# Mutating a nanobody against ribosomal protein uS10

The nanobody covers a patch of loops and adjoining helix on small ribosomal subunit protein uS10 from the Parcubacteria group, a surface that mixes nonpolar and polar side chains. All structures and outcomes here come from computation, not from experiment.

Target sequence: MAKETKSQKKKQDEKSKSDYTPRIRIKIKSYDYRVIDETLKEIISAVSRSGAKVVGPIFLPTVKRKYTVLRSSFVHKNSQDQFEKRIHNRLVDIMDFNHQTLEILRSLNLPAGVDVEIKM

Starting nanobody: QVQLVESGGGLVQSGDSLRLSCTASGRTDGIYLMGWYRQAPGKRRELVADINKNLKPNYADSVKGRFTISRDNTKDTVYLQMNSLKPEDTAVYYCNAYDYRRPYFYWGKGTQVTVSS

Backbone model:
């Protein structure tokens, strides 16, 4: 018990040091899996050229959106169509970044249909 | 607030060496990147070198092999050892620090480096 208390204090000190290893988190969303993967490739390539370390990508769960559409040309109440759209999610962490990395992220050109959230 | 104070600039001859230093003071707990930019008259400010908290350096191509950046995390101080100086290195050298928690970029007032033929 006392030794674990000392071990937890050392872990707390190490956790305080790890607070000086920040990362940049990029979350990418798109309905088009091909566009999202191409965008990821471009980002990873550009960031890697700056010397930063890329962790991921992590394939986050796909979000499904369902739609019900009534066929107005039908008189039957049970005549309905259901459509599904899928939102693809990817997550990338950037470590050991430098000023060049930050400039690349600031000047990103994103294709249509891609939503990007950058947390620093 | 963070203050950056540069020192070590001056006038030297081609082939000489200089060592720049920059010390950060104030609320420095979030500073992750420290480094150097330079600006010659009539030119854009350009990155020379930077170094992160994990002591991983990054250099502009024009200075690779001639300049060495280092950092003392206990003193919040970054150093730039400039060897084999050329007239093209003549510029005002600015210290820069990036605080990732706010986020903010801090700039020093600059120190003049002049390299004569």
């Amino acid at each position: 018990m006392a030794k674990e208390t000392k071990s937890q204090k050392k872990k707390q000190d190490e956790k305080s040091k790890s607070d000086y290893t920040p990362r940049i988190r990029i979350k990418i969303k798109s309905y088009d899996y091909r566009v999202i993967d191409e965008t990821l490739k471009e980002i990873i390539s550009a960031v890697s050229r700056s010397g930063a370390k890329v962790v991921g990508p992590i394939f986050l769960p796909t979000v499904k959106r369902k739609y019900t559409v009534l066929r107005s040309s039908f008189v039957h109440k049970n005549s309905q169509d259901q459509f599904e759209k899928r939102i693809h999610n990817r997550l990338v962490d950037i470590m050991d970044f430098n000023h060049q990395t930050l400039e690349i992220l600031r000047s990103l050109n994103l294709p249509a249909g891609v939503d990007v959230e950058i947390k620093m | 607030q963070v203050q950056l104070v540069e020192s070590g600039g001056g006038l030297v001859q081609s082939g000489d060496s200089l060592r720049l230093s920059c010390t950060a003071s104030g609320r420095t707990d979030g500073i992750y990147l420290m480094g150097w930019y330079r600006q010659a008259p009539g030119k854009r400010r350009e990155l020379v070198a930077d170094i992160n908290k994990n002591l991983k350096p990054n250099y502009a191509d024009s200075v690779k092999g001639r300049f060495t950046i280092s950092r003392d995390n206990t003193k919040d101080t970054v150093y730039l050892q400039m060897n084999s100086l050329k007239p093209e290195d003549t510029a005002v050298y600015y210290c820069n620090a990036y605080d990732y928690r706010r986020p903010y970029f801090y700039w020093g007032k600059g120190t003049q480096v002049t390299v004569s033929s």

Numbering is sequential along each chain and follows no antibody scheme. Target residues are always labelled as such; all others belong to the nanobody. Each candidate is compared with the parent sequence, the best design so far, which stays in place unless a candidate beats it.

## 1. L33M/F105T

L33M/F105T is predicted to be harmful. In CDR1, M33 keeps the leucine's contacts with target N98 and H99 but loses target F97. In CDR3, T105 gives up the phenylalanine's contacts with target H99 and L102. A new hydrogen bond from Y32 to the backbone of target F97 apparently fails to compensate.

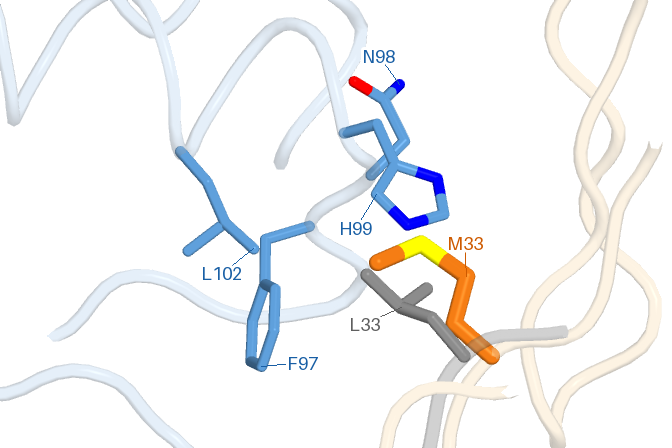
L33M, with the old side chain gray, the new one orange, and target F97, N98, H99 and L102 blue. In every panel, a dashed line is a polar contact in that particular model; the description keeps to bonds found in a majority of the models.

## 2. D50E/N52S

By the score, D50E/N52S is far inferior. In the parent's CDR2, D50 hydrogen-bonds to the backbone and side chain of target H99, while N52 grazes target D96 and F97. The candidate cannot be placed reliably. The longer glutamate may misalign those bonds, though either mutation could be responsible.

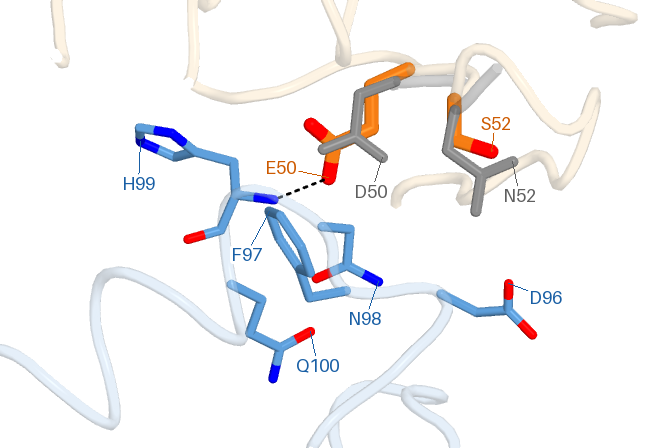
D50E/N52S beside target D96 to Q100.

## 3. P103R/F105S

P103R/F105S is predicted to be helpful and becomes the parent sequence. R103 reaches target M120, where proline had no lasting contact, while S105 lets go of target H99 and L102. Nearby, Y98 trades target F97 for target M120, and Y100 gains contact with target F97 and a hydrogen bond to the backbone of target R23. This CDR3 rearrangement may outweigh the lost ring, but neither mutation can be credited alone.

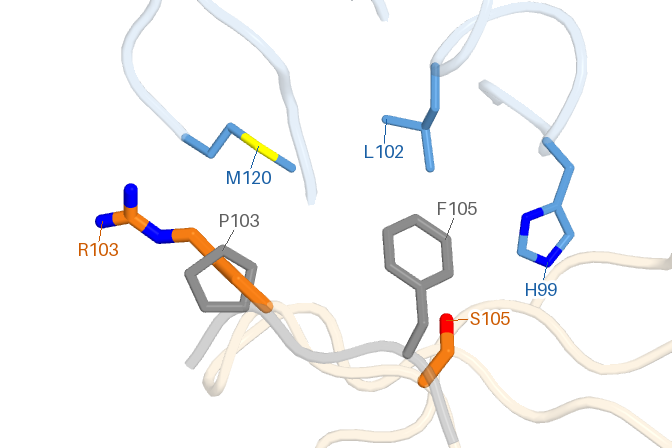
P103R/F105S with target H99, L102 and M120.

## 4. Y32N/N54K

Y32N/N54K is predicted to be very harmful. It removes both the Y32 ring that rests against target P22 and F97 and the N54 amide that hydrogen-bonds to target D96. Lysine could in principle pair with that aspartate, but no dependable complex emerges.

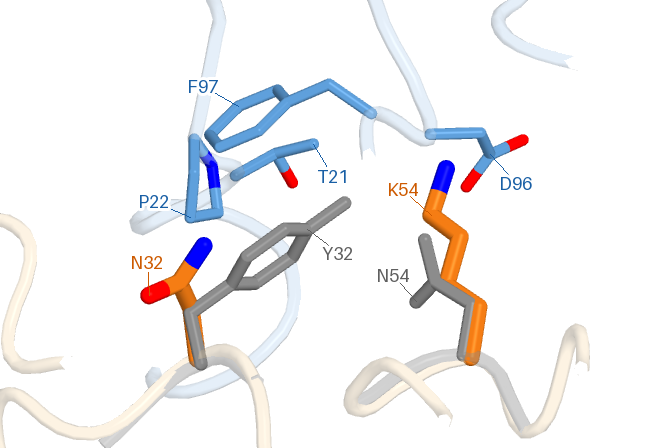
Y32N/N54K overlaid on the parent's pose, with target T21, P22, D96 and F97.

## 5. N52F

The N52F candidate is far inferior by the score. In the current parent, N52 hydrogen-bonds to target D96. Phenylalanine cannot make that bond and may crowd a polar spot, although the candidate's placement is too uncertain to confirm this.

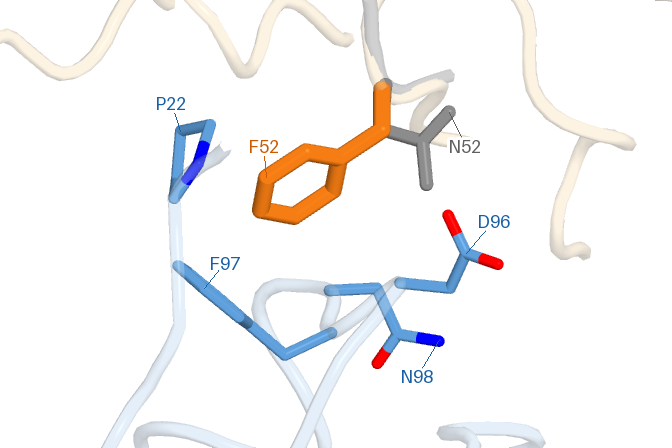
N52F overlaid on the parent's pose, with target P22, D96, F97 and N98.

## 6. R101F

R101F is predicted to be strongly harmful. R101 in CDR3 lies against target Y20, and with phenylalanine the nanobody finds no convincing position. Arginine's charge and flexible reach may suit the tyrosine better than a second ring does.

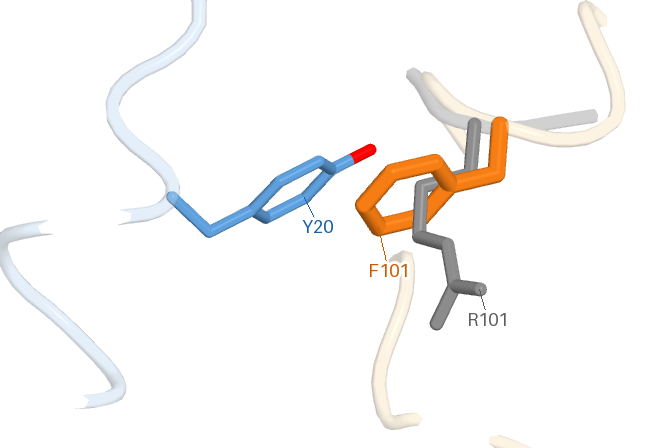
R101F overlaid on the parent's pose, with target Y20.

## 7. Y32T/Y98H

By the score, Y32T/Y98H is much inferior to the parent sequence. Y32 covers target P22 and F97, while Y98 meets target L102 and M120. Both replacements are smaller and plausibly cover these nonpolar groups less well, but the complex is poorly defined and their effects cannot be separated.

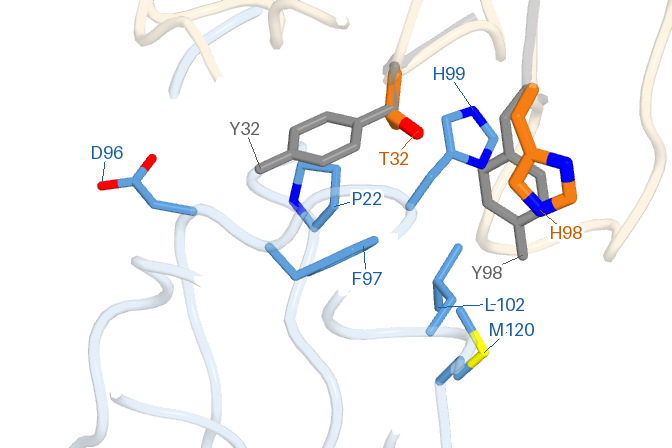
Y32T/Y98H overlaid on the parent's pose, with target residues including P22, F97, L102 and M120.

## 8. Y100F

Y100F is superior by the score and is carried forward. Without the hydroxyl, the residue loses its hydrogen bond to the backbone of target R23 and its contact with target Y20. The ring keeps target P22, F97 and M120 and adds target I24, while Y98 releases target M120. These nonpolar surroundings probably favor a plain ring, since burying a hydroxyl can cost more than its hydrogen bond returns.

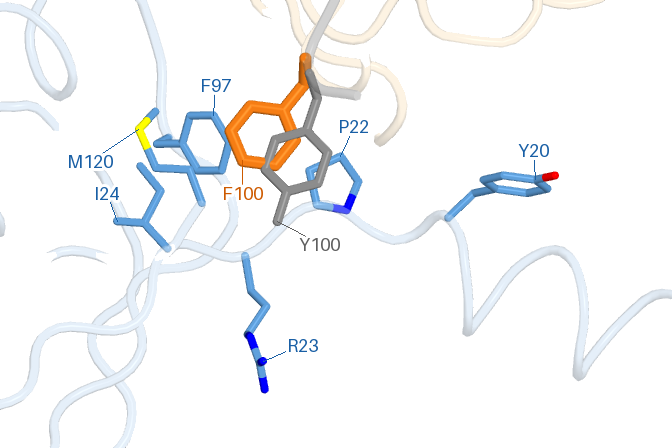
Y100F among target Y20, P22, R23, I24, F97 and M120.

## 9. N96K

N96K is predicted to be very harmful. Nanobody N96, at the base of CDR3, hydrogen-bonds to target H99. Lysine makes no persistent contact, and Y98 also loses touch with that histidine, suggesting that a short neutral amide fits here better than a long cation.

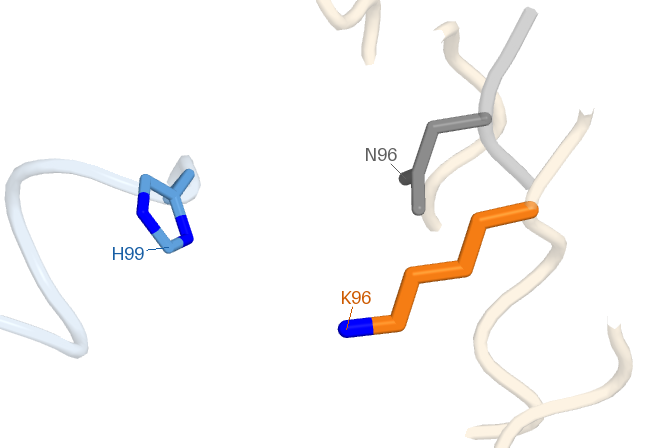
N96K next to target H99.

## 10. Y32M

The score marks Y32M as far inferior. The parent's Y32 sits against target P22 and F97 and hydrogen-bonds to the latter's backbone, whereas the candidate has no trustworthy placement. Methionine is nonpolar but lacks both a flat ring and a side-chain donor, so hydrophobicity alone seems insufficient.

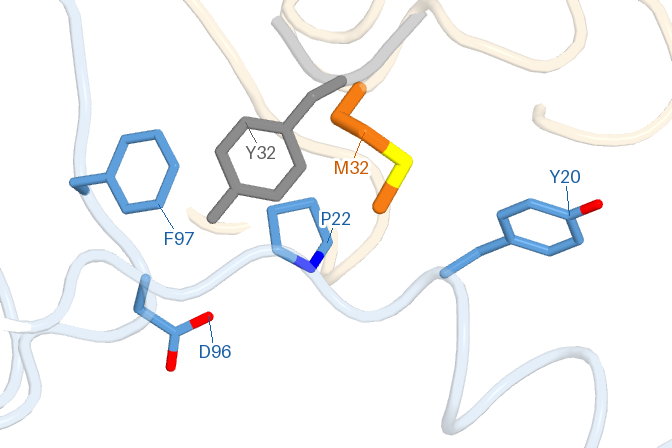
Y32M overlaid on the parent's pose, with target Y20, P22, D96 and F97.

## 11. Y32M/S105R

Y32M/S105R is predicted to be severely harmful. The tyrosine facing target P22 and F97 is again removed, and arginine replaces a serine that only brushes target H99. The complex remains uncertain. Y32M alone does comparable damage, so the result shows only that S105R does not rescue it.

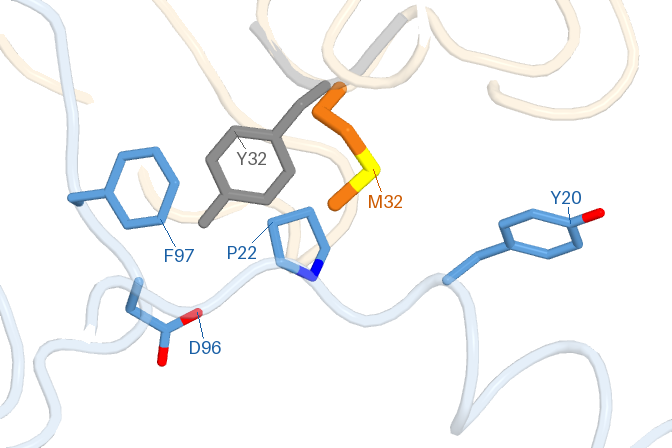
Y32M from this candidate overlaid on the parent's pose, with target Y20, P22, D96 and F97.

## 12. L33G

L33G is far inferior by the score. Glycine abandons the leucine's contacts with target N98 and H99, and L47 and D50 stop pressing against that histidine. N52 swaps its bond to the side chain of target D96 for bonds to the backbone of target D96 and F97, and N58 gains one to target Q100. Extra hydrogen bonds apparently cannot replace a snug fit around the histidine.

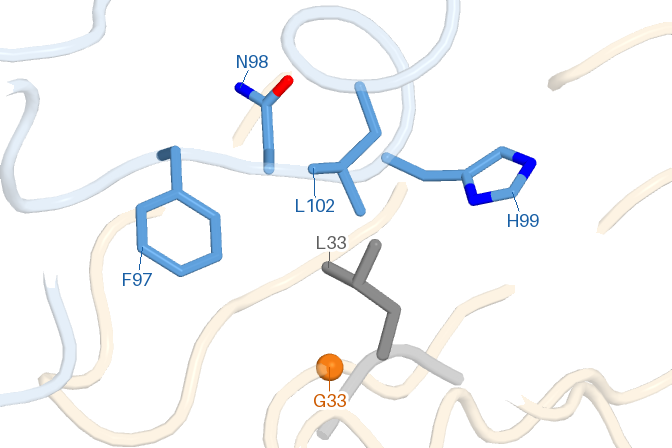
L33G with target F97, N98, H99 and L102.

## 13. L33A/N54W

The L33A/N54W pair is predicted to be very harmful. Alanine shortens the side chain lying against target N98 and H99, while bulky tryptophan replaces the amide bonded to target D96. Either could explain the result, and there is no reliable structure to distinguish them.

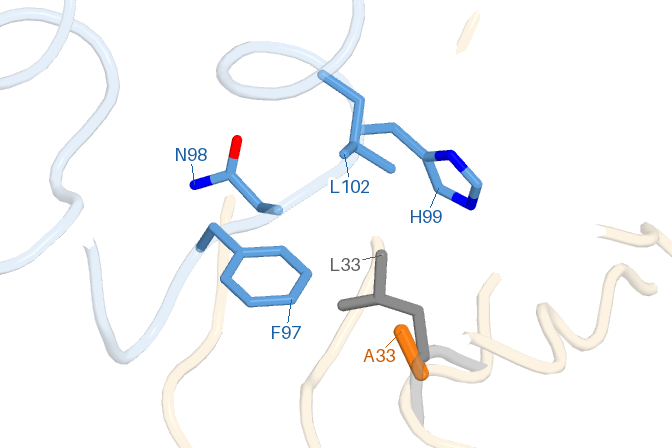
L33A overlaid on the parent's pose, with target F97, N98, H99 and L102.

## 14. D50N

By the score, D50N is greatly inferior. D50 touches target H99 and hydrogen-bonds to its backbone. Asparagine has nearly the same shape, yet leaves the complex unsettled, which suggests that the negative charge or the two acceptor oxygens matter.

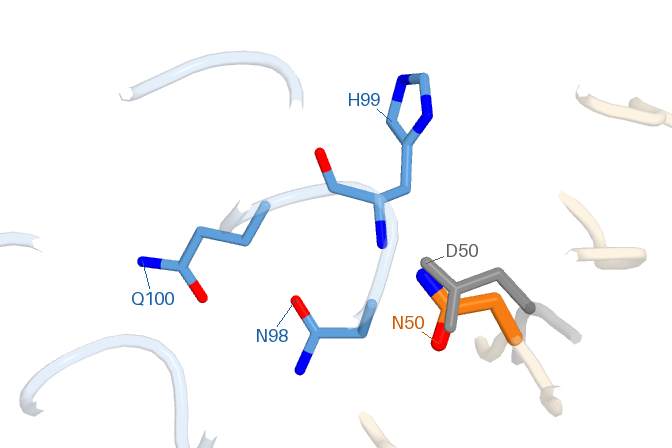
D50N with target N98, H99 and Q100.

## 15. N52S

On its own, N52S is predicted to be strongly harmful. Serine loses the hydrogen bond to target D96 and forms no stable substitute, while Y98 parts from target H99. Together with N52F, this suggests that the position needs asparagine's reach as well as its polarity.

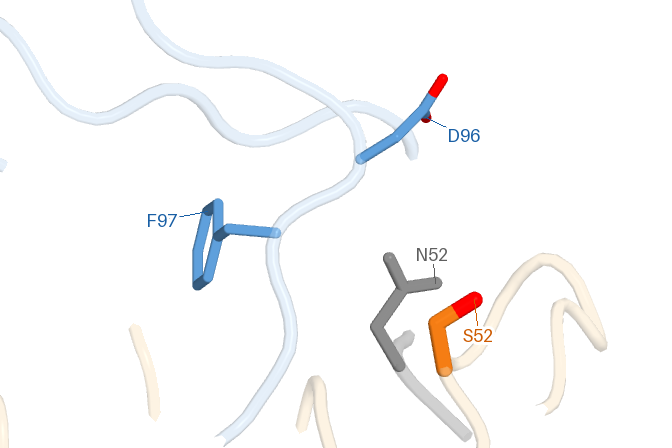
N52S with target D96 and F97.

## 16. N58T

N58T is inferior by the score. Threonine keeps this CDR2 position against target N98 and even adds a hydrogen bond to it. However, framework L47 loses target H99 and N52 loses its bond to target D96, so the local gain may come at a greater cost elsewhere.

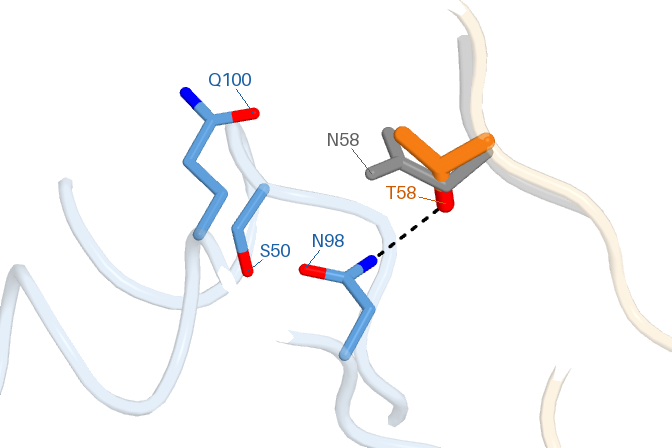
N58T with target S50, N98 and Q100.

## 17. Y32W

Y32W is predicted to be helpful and is kept. Tryptophan preserves the contacts with target P22 and F97 and the hydrogen bond to the latter's backbone, and extends to target D96. K56 loses its bond to the backbone of target G51. The indole probably succeeds by offering tyrosine's combination of ring and donor over a larger area.

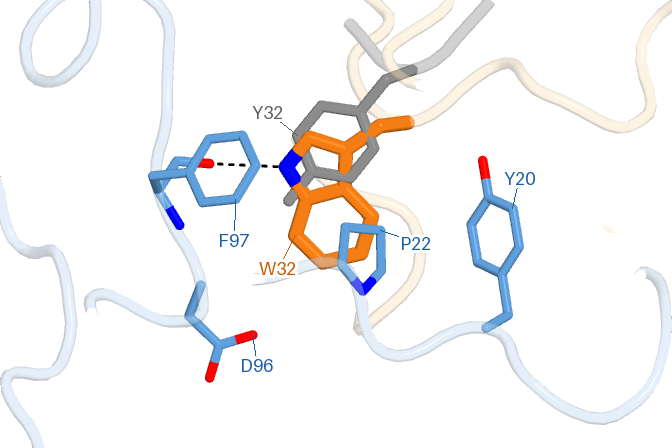
Y32W with target Y20, P22, D96 and F97.

## The resulting design

The best design carries Y32W/Y100F/P103R/F105S. It is far superior to the start by the score, and its interface is predicted with confidence.

Final nanobody: QVQLVESGGGLVQSGDSLRLSCTASGRTDGIWLMGWYRQAPGKRRELVADINKNLKPNYADSVKGRFTISRDNTKDTVYLQMNSLKPEDTAVYYCNAYDFRRRYSYWGKGTQVTVSS

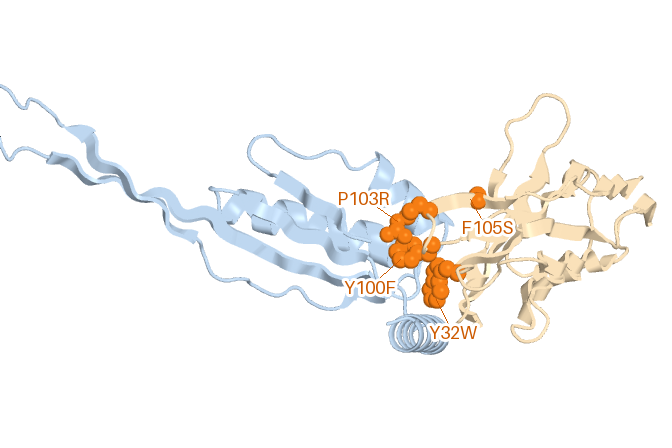
The final complex, with the target pale blue, the nanobody pale orange and the mutated side chains as orange spheres.

## What this target wants from a binder

The predictions favor aromatic cover over target P22 and F97: a large ring with a hydrogen-bond donor at nanobody position 32, and a nonpolar ring at 100 that also reaches target I24 and M120. They favor keeping arginine at 101, and adding R103, which touches target M120 and bonds to its backbone, in combination with S105.

Around target H99, the preferred arrangement has L33, Y37, L47 and Y98 supplying close contact, with acidic D50 and the short amide of N96 supplying hydrogen bonds. Asparagines at 52 and 54 bond to target D96, though 54 is never varied alone, and N58 lies against target N98 and Q100.

The predictions argue against removing the ring at 32, stripping the side chain at 33, neutralizing 50, shortening or enlarging 52, and placing threonine at 58, lysine at 96 or phenylalanine at 101. They also disfavor gaining a hydrogen bond at the expense of the fit around target H99.